The target was the GGDEF domain of the membrane protein-large ribosomal subunit bL9 fusion protein from Aster yellows witches'-broom phytoplasma.

Target sequence: KTLAIAMIAFDNLAESLIRYDLSEQSQIQGEYLSALSDYIEPYESYLKQLIDDRFLLLLNRQNLDKMLENKFSILDTIRNISHKYQLKVTLSMGIACWNLSYEKLATYSQNAIELAQKRGGDQVVVNIE

Starting antibody Fv, with heavy (HC) and light (LC) chains each numbered sequentially: VH: QVQLQESGPGLVKPSETLSLTCTVSGFTSDLSDMHWVRQAPGKGLEWLGVIDFFGITTYNTPFTSRLTISVDTSKNQFSLKLSSVTAADTAVYYCARRGHMLMGHWGQGTLVTVSS VL: EIVLTQSPDFQSVTPKEKVTITCRASQSVSVNLHWYQQKPDQSPKLLIKHVTVLVSGIPSRFSGSGSGTDFTLTINSLEAEDAATYYCQQDRSSPYTFGQGTKLEIK

Predicted complex (target, then binder):
């Protein structure tokens, strides 16, 4: 089975929360994190937090295809949370799926998320066969 | 759904090695972190360590010299070995799966008593 | 290592009363603080994730609050089935740690 690596980042999360008190920051940040976790839950996958607003996701090609079919609905979920709190937080993803080493897949996925962010975020860049 | 089941001998003699197996069904072991947690009778939960998706182990500080966690992916089995046990190691031992950032799947636990 | 200290260690409570349990971290755990319930002879069960979010199927009488180093689990109207030991747990940094537990009994 071909493995996919996705780099995931919340755009502008830390900056957007500065104006809230610490308790409100925790509630809002928890809501974003839980939304991502809940979105991933139906898939056989591995999600690891790298730093506060960045994540690594490992999944097989079949589950990646399901996400492609659903047009990465997590982006809409994150936008809805952001509308609720009047924030400009969005989600960006960079995905690589090739029959390659983990090292090359990680590089390709990192390049893809950097491109997504350079284009203004709130999007998925996919580098697959 | 994911199911976890601990197994191993219920009685271990002091100075010997405690050896347990966690059998996992409902997912592949190469896509999750697997944790071991124990609980001495009447006491709280104590995290022992983890083997991550890449096979890298991390152990809680008091156990670094005595604990080995390993995986046999062909059998969907995770193992714990704790050497040089004493009565203080008497506990219920749990395996737990960290899926999507949370330890949400736990085995039923198995009591191991260390006694001469 | 991040030490989690719960208070109180033990509480005997009358049904329908409000119960609060606190968890203090030795350093910030951000929102990576979760609450577990463990009934006698059972495995721990996740109640609340990321400080405030109830796990699906958990009654709404449970709630969580707090930030950074100071966290609270609240049971707004205690029911007999809530007699259990409650643990906070952090997964901000390795080694992962649990609080020492708070045992609730029914008067």
């Amino acid at each position: 089975k071909t493995l996919a690596i996705a780099m995931i980042a919340f755009d502008n999360l830390a900056e957007s929360l500065i104006r809230y008190d610490l308790s409100e920051q925790s509630q809002i940040q928890g809501e974003y994190l839980s939304a991502l976790s809940d979105y991933i839950e139906p898939y056989e996958s591995y999600l690891k937090q790298l730093i506060d607003d960045r994540f690594l996701l490992l999944l097989n090609r079949q589950n990646l295809d399901k996400m492609l079919e659903n047009k990465f609905s997590i982006l809409d979920t994150i936008r809805n949370i952001s509308h609720k709190y009047q924030l400009k937080v969005t989600l960006s993803m960079g995905i690589a799926c090739w029959n390659l080493s983990y090292e090359k897949l990680a590089t390709y996925s990192q390049n893809a998320i950097e491109l997504a962010q350079k284009r203004g975020g709130d999007q998925v860049v996919v580098n697959i066969e | 759904q994911v199911q976890l089941q601990e197994s191993g001998p219920g009685l271990v003699k002091p100075s010997e090695t405690l050896s347990l197996t966690c059998t996992v069904s409902g997912f592949t072991s190469d896509l999750s972190d697997m944790h071991w947690v124990r609980q001495a009778p009447g006491k709280g939960l104590e995290w022992l360590g983890v083997i991550d998706f890449f096979g890298i182990t991390t152990y809680n500080t008091p156990f670094t010299s005595r604990l080995t966690i390993s995986v046999d992916t062909s059998k969907n089995q995770f193992s714990l070995k704790l050497s040089s046990v004493t009565a203080a190691d008497t506990a219920v031992y749990y395996c737990a799966r960290r899926g999507h950032m949370l330890m949400g799947h736990w085995g039923q636990g198995t009591l191991v008593t260390v006694s001469s | 290592e991040i030490v989690l200290t719960q208070s109180p260690d033990f509480q005997s409570v009358t049904p329908k009363e409000k119960v609060t349990i606190t968890c203090r971290a030795s350093q910030s755990v951000s929102v990576n603080l979760h609450w577990y319930q463990q009934k006698p002879d059972q495995s721990p069960k996740l109640l609340i994730k990321h400080v405030t979010v109830l796990v699906s199927g958990i009654p709404s009488r449970f709630s969580g609050s707090g930030s950074g180093t100071d966290f609270t689990l609240t049971i707004n109207s205690l029911e007999a089935e809530d007699a259990a030991t409650y643990y906070c747990q952090q997964d901000r940094s390795s080694p992962y740690t649990f609080g020492q537990g708070t045992k609730l009994e029914i008067k």

All structures and effects were computed, and none was measured in an experiment.

The first design changed HC leucine 31 to methionine in CDR-H1, and the modelled interface improved. Leucine had rested against target Glu44, whereas methionine also reached Ser45 and Leu59, probably because it is longer and more flexible. This design became the current lead.

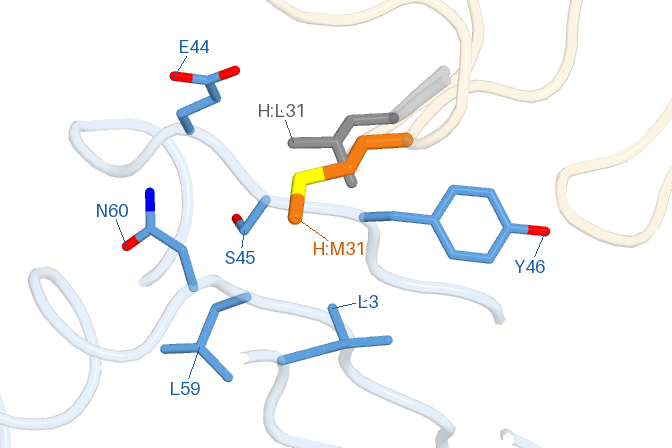
HC leucine 31 (gray) to methionine (orange), with target Leu3, Glu44, Ser45, Tyr46, Leu59 and Asn60 in blue. Here and below, any dashes link polar atoms that lie close in one sampled model; the text counts only contacts that most of the models share.

Combining HC phenylalanine 54 to leucine, HC arginine 97 to serine and LC threonine 52 to asparagine decreased predicted affinity sharply. HC Phe54 had lain against target Leu56 and Tyr102, while the other two only grazed the target. The complex could not be modelled reliably, so the cause remained unclear, and the replacements were dropped.

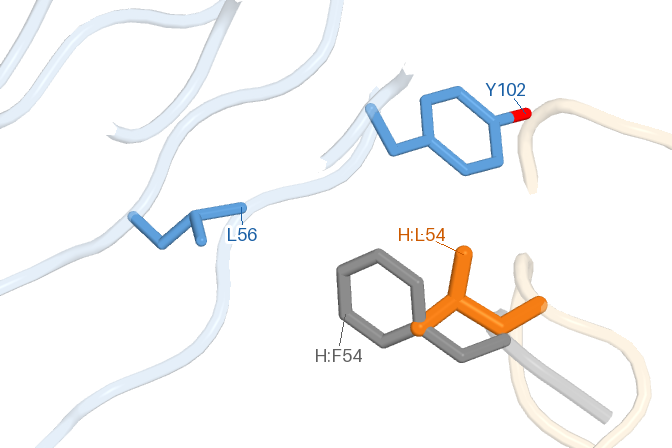
HC phenylalanine 54 to leucine, beside target Leu56 and Tyr102.

HC aspartate 33 to methionine, in CDR-H1, was predicted to be slightly deleterious and was not kept. Methionine still touched target Tyr46 but lacked the aspartate's hydrogen bond to it, suggesting that a polar partner suited this tyrosine better.

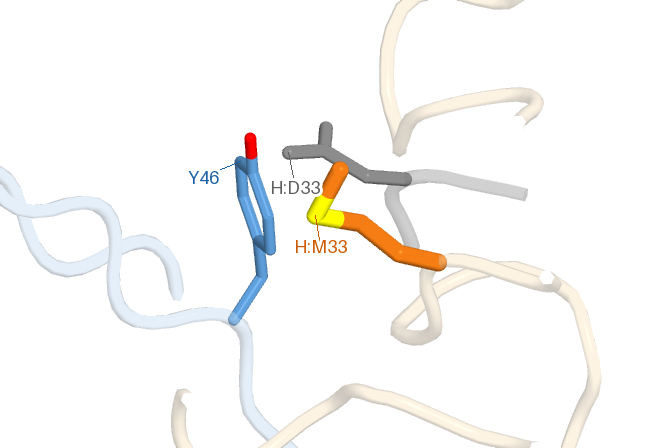
HC aspartate 33 to methionine, beside target Tyr46.

Changing HC methionine 31 to tyrosine left predicted affinity about the same. The ring added contacts with target Leu3, Tyr46 and Leu58 but gave up Glu44, and CDR-H3 lost some hydrogen bonds while forming another. Gains and losses may have cancelled, and methionine stayed.

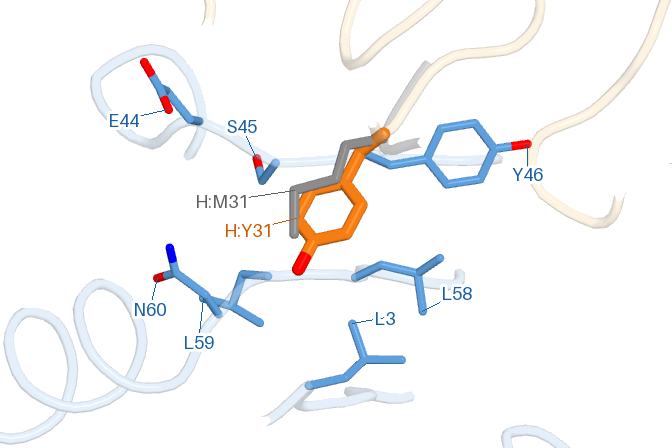
HC methionine 31 to tyrosine, among target Leu3, Glu44, Ser45, Tyr46, Leu58 and Leu59.

With HC phenylalanine 54 to glutamate, in CDR-H2, predicted affinity increased. Glutamate lost the ring's contact with target Leu56 and only brushed Tyr102, so the contacts did not explain the gain. The aromatic ring was evidently dispensable, and HC Glu54 entered the current lead.

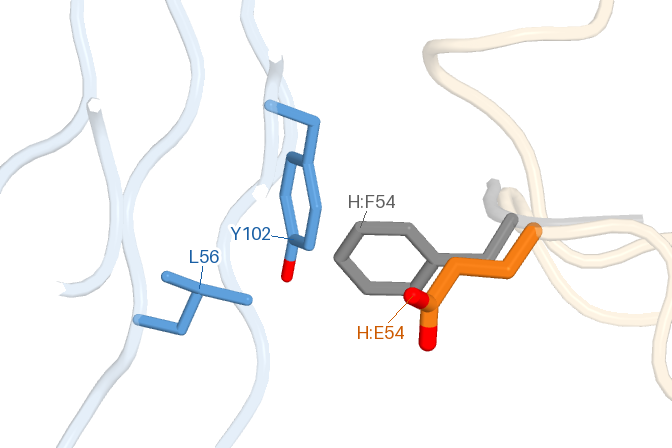
HC phenylalanine 54 to glutamate, near target Leu56 and Tyr102.

The next design joined HC methionine 31 to threonine, HC phenylalanine 53 to tryptophan and HC glycine 99 to asparagine, and the modelled interface deteriorated. The shorter threonine hydrogen-bonded to target Glu44 but no longer reached Tyr46 or Leu59, and tryptophan lost Leu56. In CDR-H3, positions 99 and 101 both lost their backbone hydrogen bonds to target Leu47. Any of these losses could have mattered, and the design was set aside.

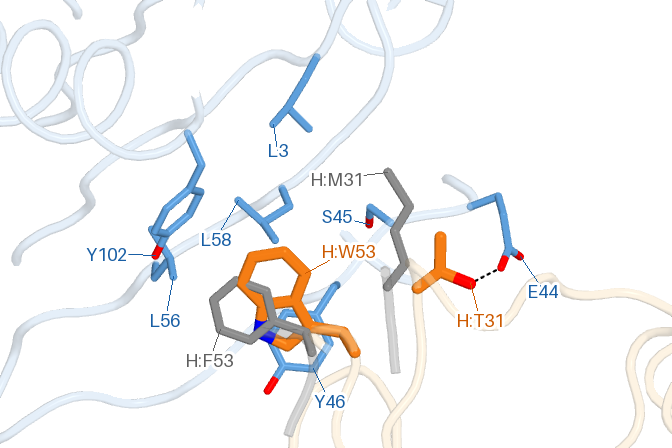
HC methionine 31 to threonine and phenylalanine 53 to tryptophan, with target Glu44, Ser45, Tyr46, Leu56, Leu58 and Tyr102.

HC glycine 26 to arginine, HC phenylalanine 27 to histidine and HC methionine 31 to lysine were together predicted to be strongly deleterious. In the current lead, this part of CDR-H1 covered target Glu44, Ser45, Tyr46 and Leu59. Although the replacements added positive charge near a glutamate, no dependable binding geometry emerged, and none was retained.

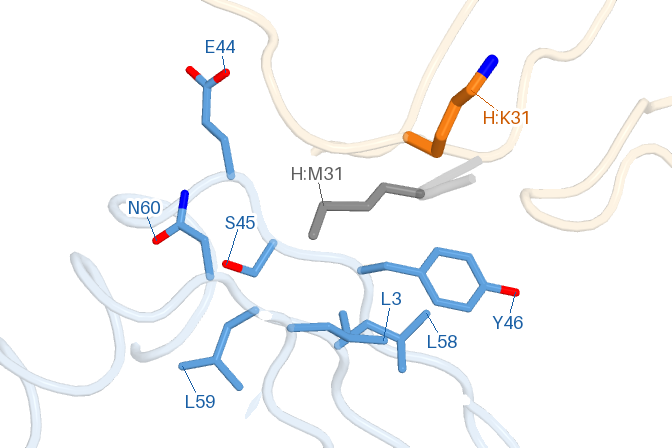
HC methionine 31 to lysine, with target Glu44, Ser45, Tyr46, Leu58 and Leu59.

When HC glycine 99 to asparagine, HC methionine 101 to asparagine and LC lysine 49 to valine were combined, predicted affinity decreased steeply. Both HC residues had bonded to the backbone of target Leu47, the methionine had nestled against Leu47 and Phe55, and the framework lysine had formed a salt bridge with target Asp38. Losing nonpolar contact and a charge pair plausibly hurt, but the new complex was too uncertain to tell. The current lead stood.

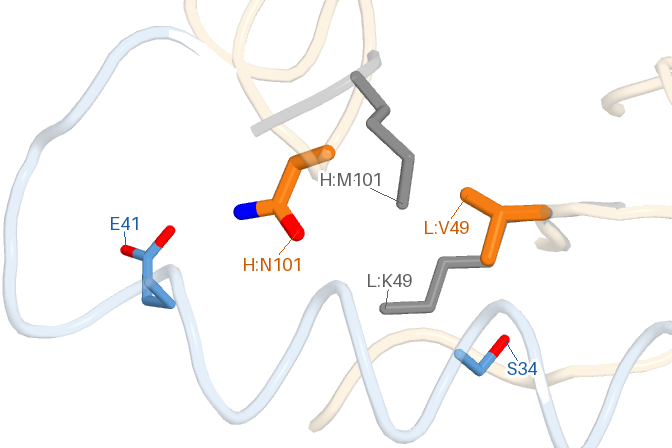
HC methionine 101 to asparagine and LC lysine 49 to valine, with the old binder superimposed on the new pose near target Ser34 and Glu41.

LC aspartate 91 to asparagine, in CDR-L3, was predicted to be neutral and was not adopted. Neither residue made lasting contact with the target. Neighbouring LC Arg92 gained a salt bridge to target Asp52, perhaps offset by HC Arg98 approaching the similarly charged target Lys48.

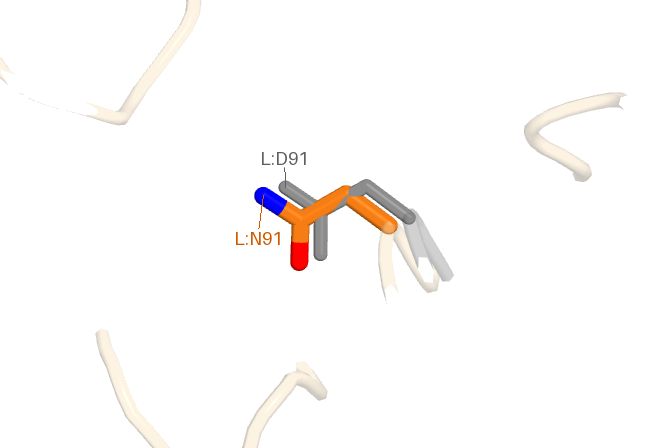
LC aspartate 91 to asparagine, with no target residue close enough to show.

A design carrying HC serine 32 to alanine, HC methionine 101 to leucine and LC threonine 52 to serine improved the modelled interface and became the current lead. Leucine kept the methionine's contacts with target Ser37, Leu47, Lys48, Gln49 and Phe55, though not its backbone hydrogen bond. The other two positions remained peripheral, and HC Met31 gained target Leu58. Branched leucine may have fitted this partly hydrophobic patch well, but no single replacement could be credited.

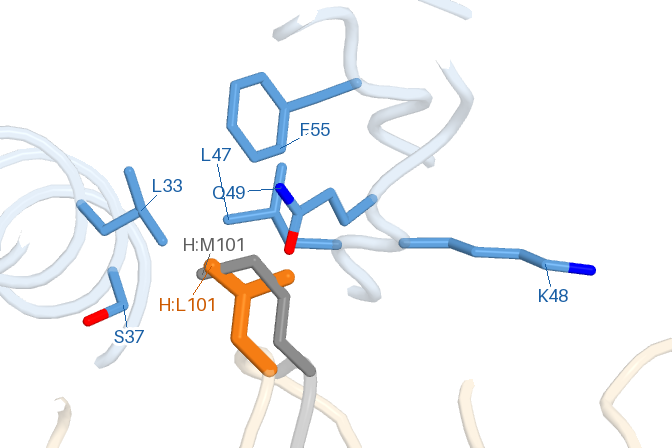
HC methionine 101 to leucine, against target Leu33, Ser37, Leu47, Lys48, Gln49 and Phe55.

HC histidine 100 to asparagine, in CDR-H3, was predicted to be beneficial. Histidine had leaned on target Ile40 and Glu41. Asparagine kept the Ile40 contact and formed hydrogen bonds with Ser37 and Glu41. Its compact amide, both a donor and an acceptor, probably matched this polar stretch of helix better, and it was carried forward.

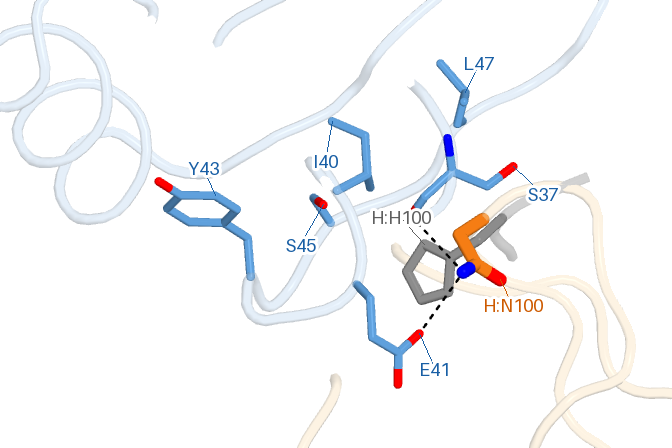
HC histidine 100 to asparagine, beside target Ser37, Ile40 and Glu41.

After LC serine 30 to asparagine, in CDR-L1, predicted affinity hardly moved. Serine had skimmed target Gln29 and Asp52, and the longer asparagine hydrogen-bonded to Asp52. However, HC Thr28 lost its backbone bond to target Glu44, and HC Asn100 lost target Ile40, possibly evening the balance. Serine was retained.

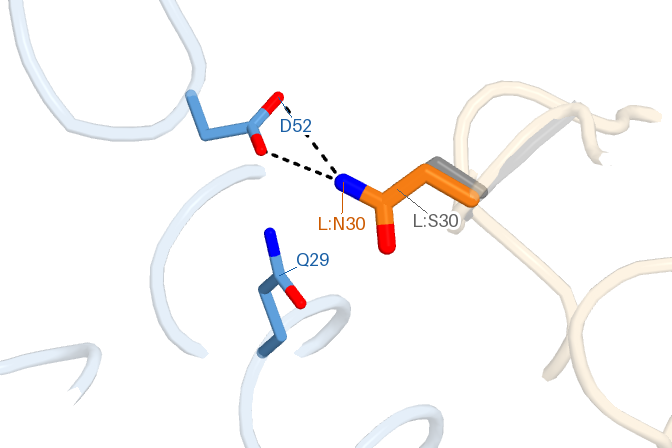
LC serine 30 to asparagine, near target Gln29 and Asp52.

Changing HC aspartate 30 to phenylalanine, in CDR-H1, was predicted to be neutral, leaving the current lead in place. Aspartate had made only a glancing contact with target Leu58, and the ring found no stable partner, so its hydrophobic surface apparently went unused.

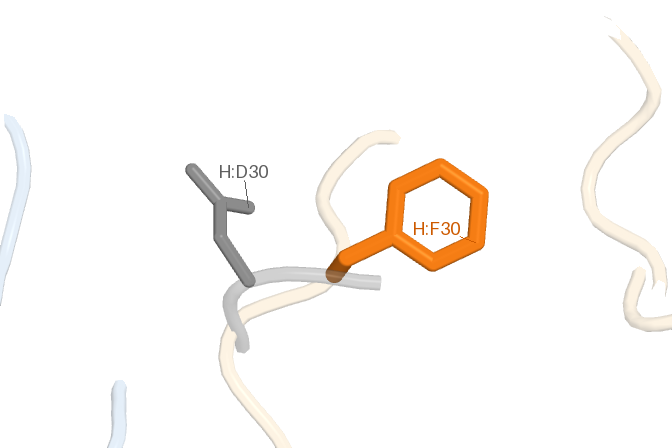
HC aspartate 30 to phenylalanine, with the old binder overlaid on the new pose and no target residue near enough to draw.

With LC lysine 49 to tyrosine, the modelled interface deteriorated severely. Tyrosine still lay against target Ser34 but could not replace the salt bridge to Asp38, and HC Asn100 lost its hydrogen bonds to target Ser37. This suggested that the lysine both paired with the acid and helped seat CDR-H3 on the same helix. Lysine stayed.

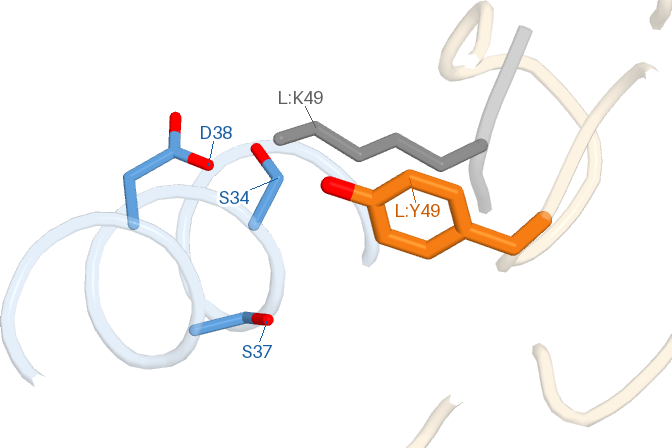
LC lysine 49 to tyrosine, facing target Ser34, Ser37 and Asp38.

Together, HC alanine 32 to phenylalanine, HC histidine 105 to asparagine and LC lysine 49 to arginine greatly decreased predicted affinity and were discarded. Arginine preserved the salt bridge to target Asp38, but HC Asn105 in CDR-H3 lost the histidine's hydrogen bond to target Glu41. The bulky phenylalanine scarcely met target Tyr46, while HC Thr28, Met31 and Asn100 each lost a contact. Keeping the charge pair was therefore not enough, although the individual effects could not be separated.

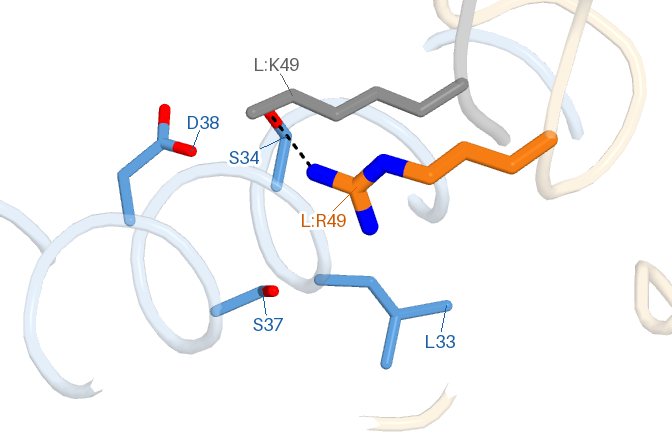
LC lysine 49 to arginine, facing target Leu33, Ser34, Ser37 and Asp38.

HC glycine 99 to lysine left predicted affinity essentially unchanged and was not kept. The glycine's backbone bond to target Leu47 disappeared, and lysine only brushed Tyr43, Glu44 and Ser45. New hydrogen bonds from HC Ser29 to target Glu44 and from LC Ser30 to target Asp52 may have compensated.

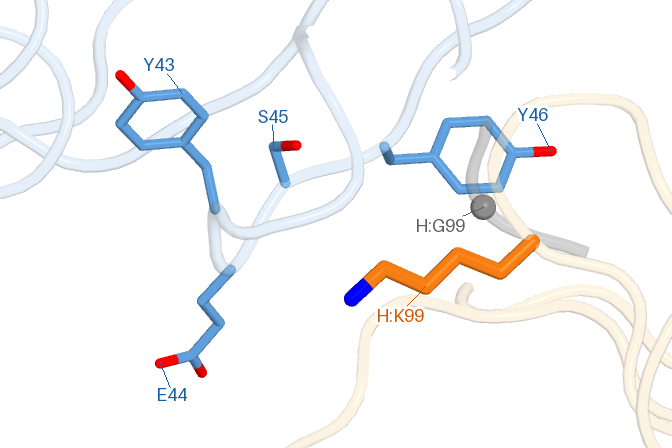
HC glycine 99 to lysine, near target Tyr43, Glu44, Ser45 and Tyr46.

The best design overall carried HC Met31, Ala32, Glu54, Asn100 and Leu101 with LC Ser52, and its confidently modelled interface was greatly improved over the start.

Its sequence was: VH: QVQLQESGPGLVKPSETLSLTCTVSGFTSDMADMHWVRQAPGKGLEWLGVIDFEGITTYNTPFTSRLTISVDTSKNQFSLKLSSVTAADTAVYYCARRGNLLMGHWGQGTLVTVSS VL: EIVLTQSPDFQSVTPKEKVTITCRASQSVSVNLHWYQQKPDQSPKLLIKHVSVLVSGIPSRFSGSGSGTDFTLTINSLEAEDAATYYCQQDRSSPYTFGQGTKLEIK

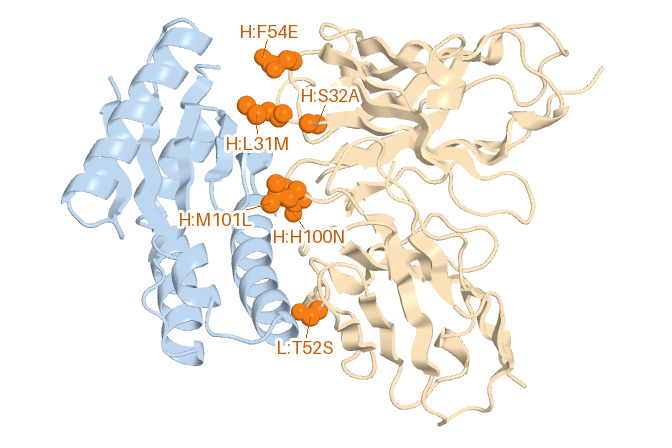
The whole final complex, with the target pale blue, the binder pale orange and side chains that differ from the start as orange spheres.

For this target, the predictions favored polar partners along the helix bearing Ser37, Asp38 and Glu41: a small amide at HC 100, lysine at LC 49 and, less certainly, histidine at HC 105. Over the neighbouring strands they favored nonpolar side chains, with methionine at HC 31 spanning target Tyr46, Leu58 and Leu59 (tyrosine did about as well), and leucine at HC 101 against target Leu47 and Phe55. They preferred glutamate to phenylalanine at HC 54 and, slightly, a hydrogen-bonding aspartate to methionine at HC 33.

The clearest single replacement to avoid was tyrosine at LC 49. Threonine or lysine at HC 31, phenylalanine at HC 32 and asparagine at HC 101 were also disfavored, though they were tested only in combinations. The replacements tried at peripheral HC 30, LC 30 and LC 91 brought no predicted benefit.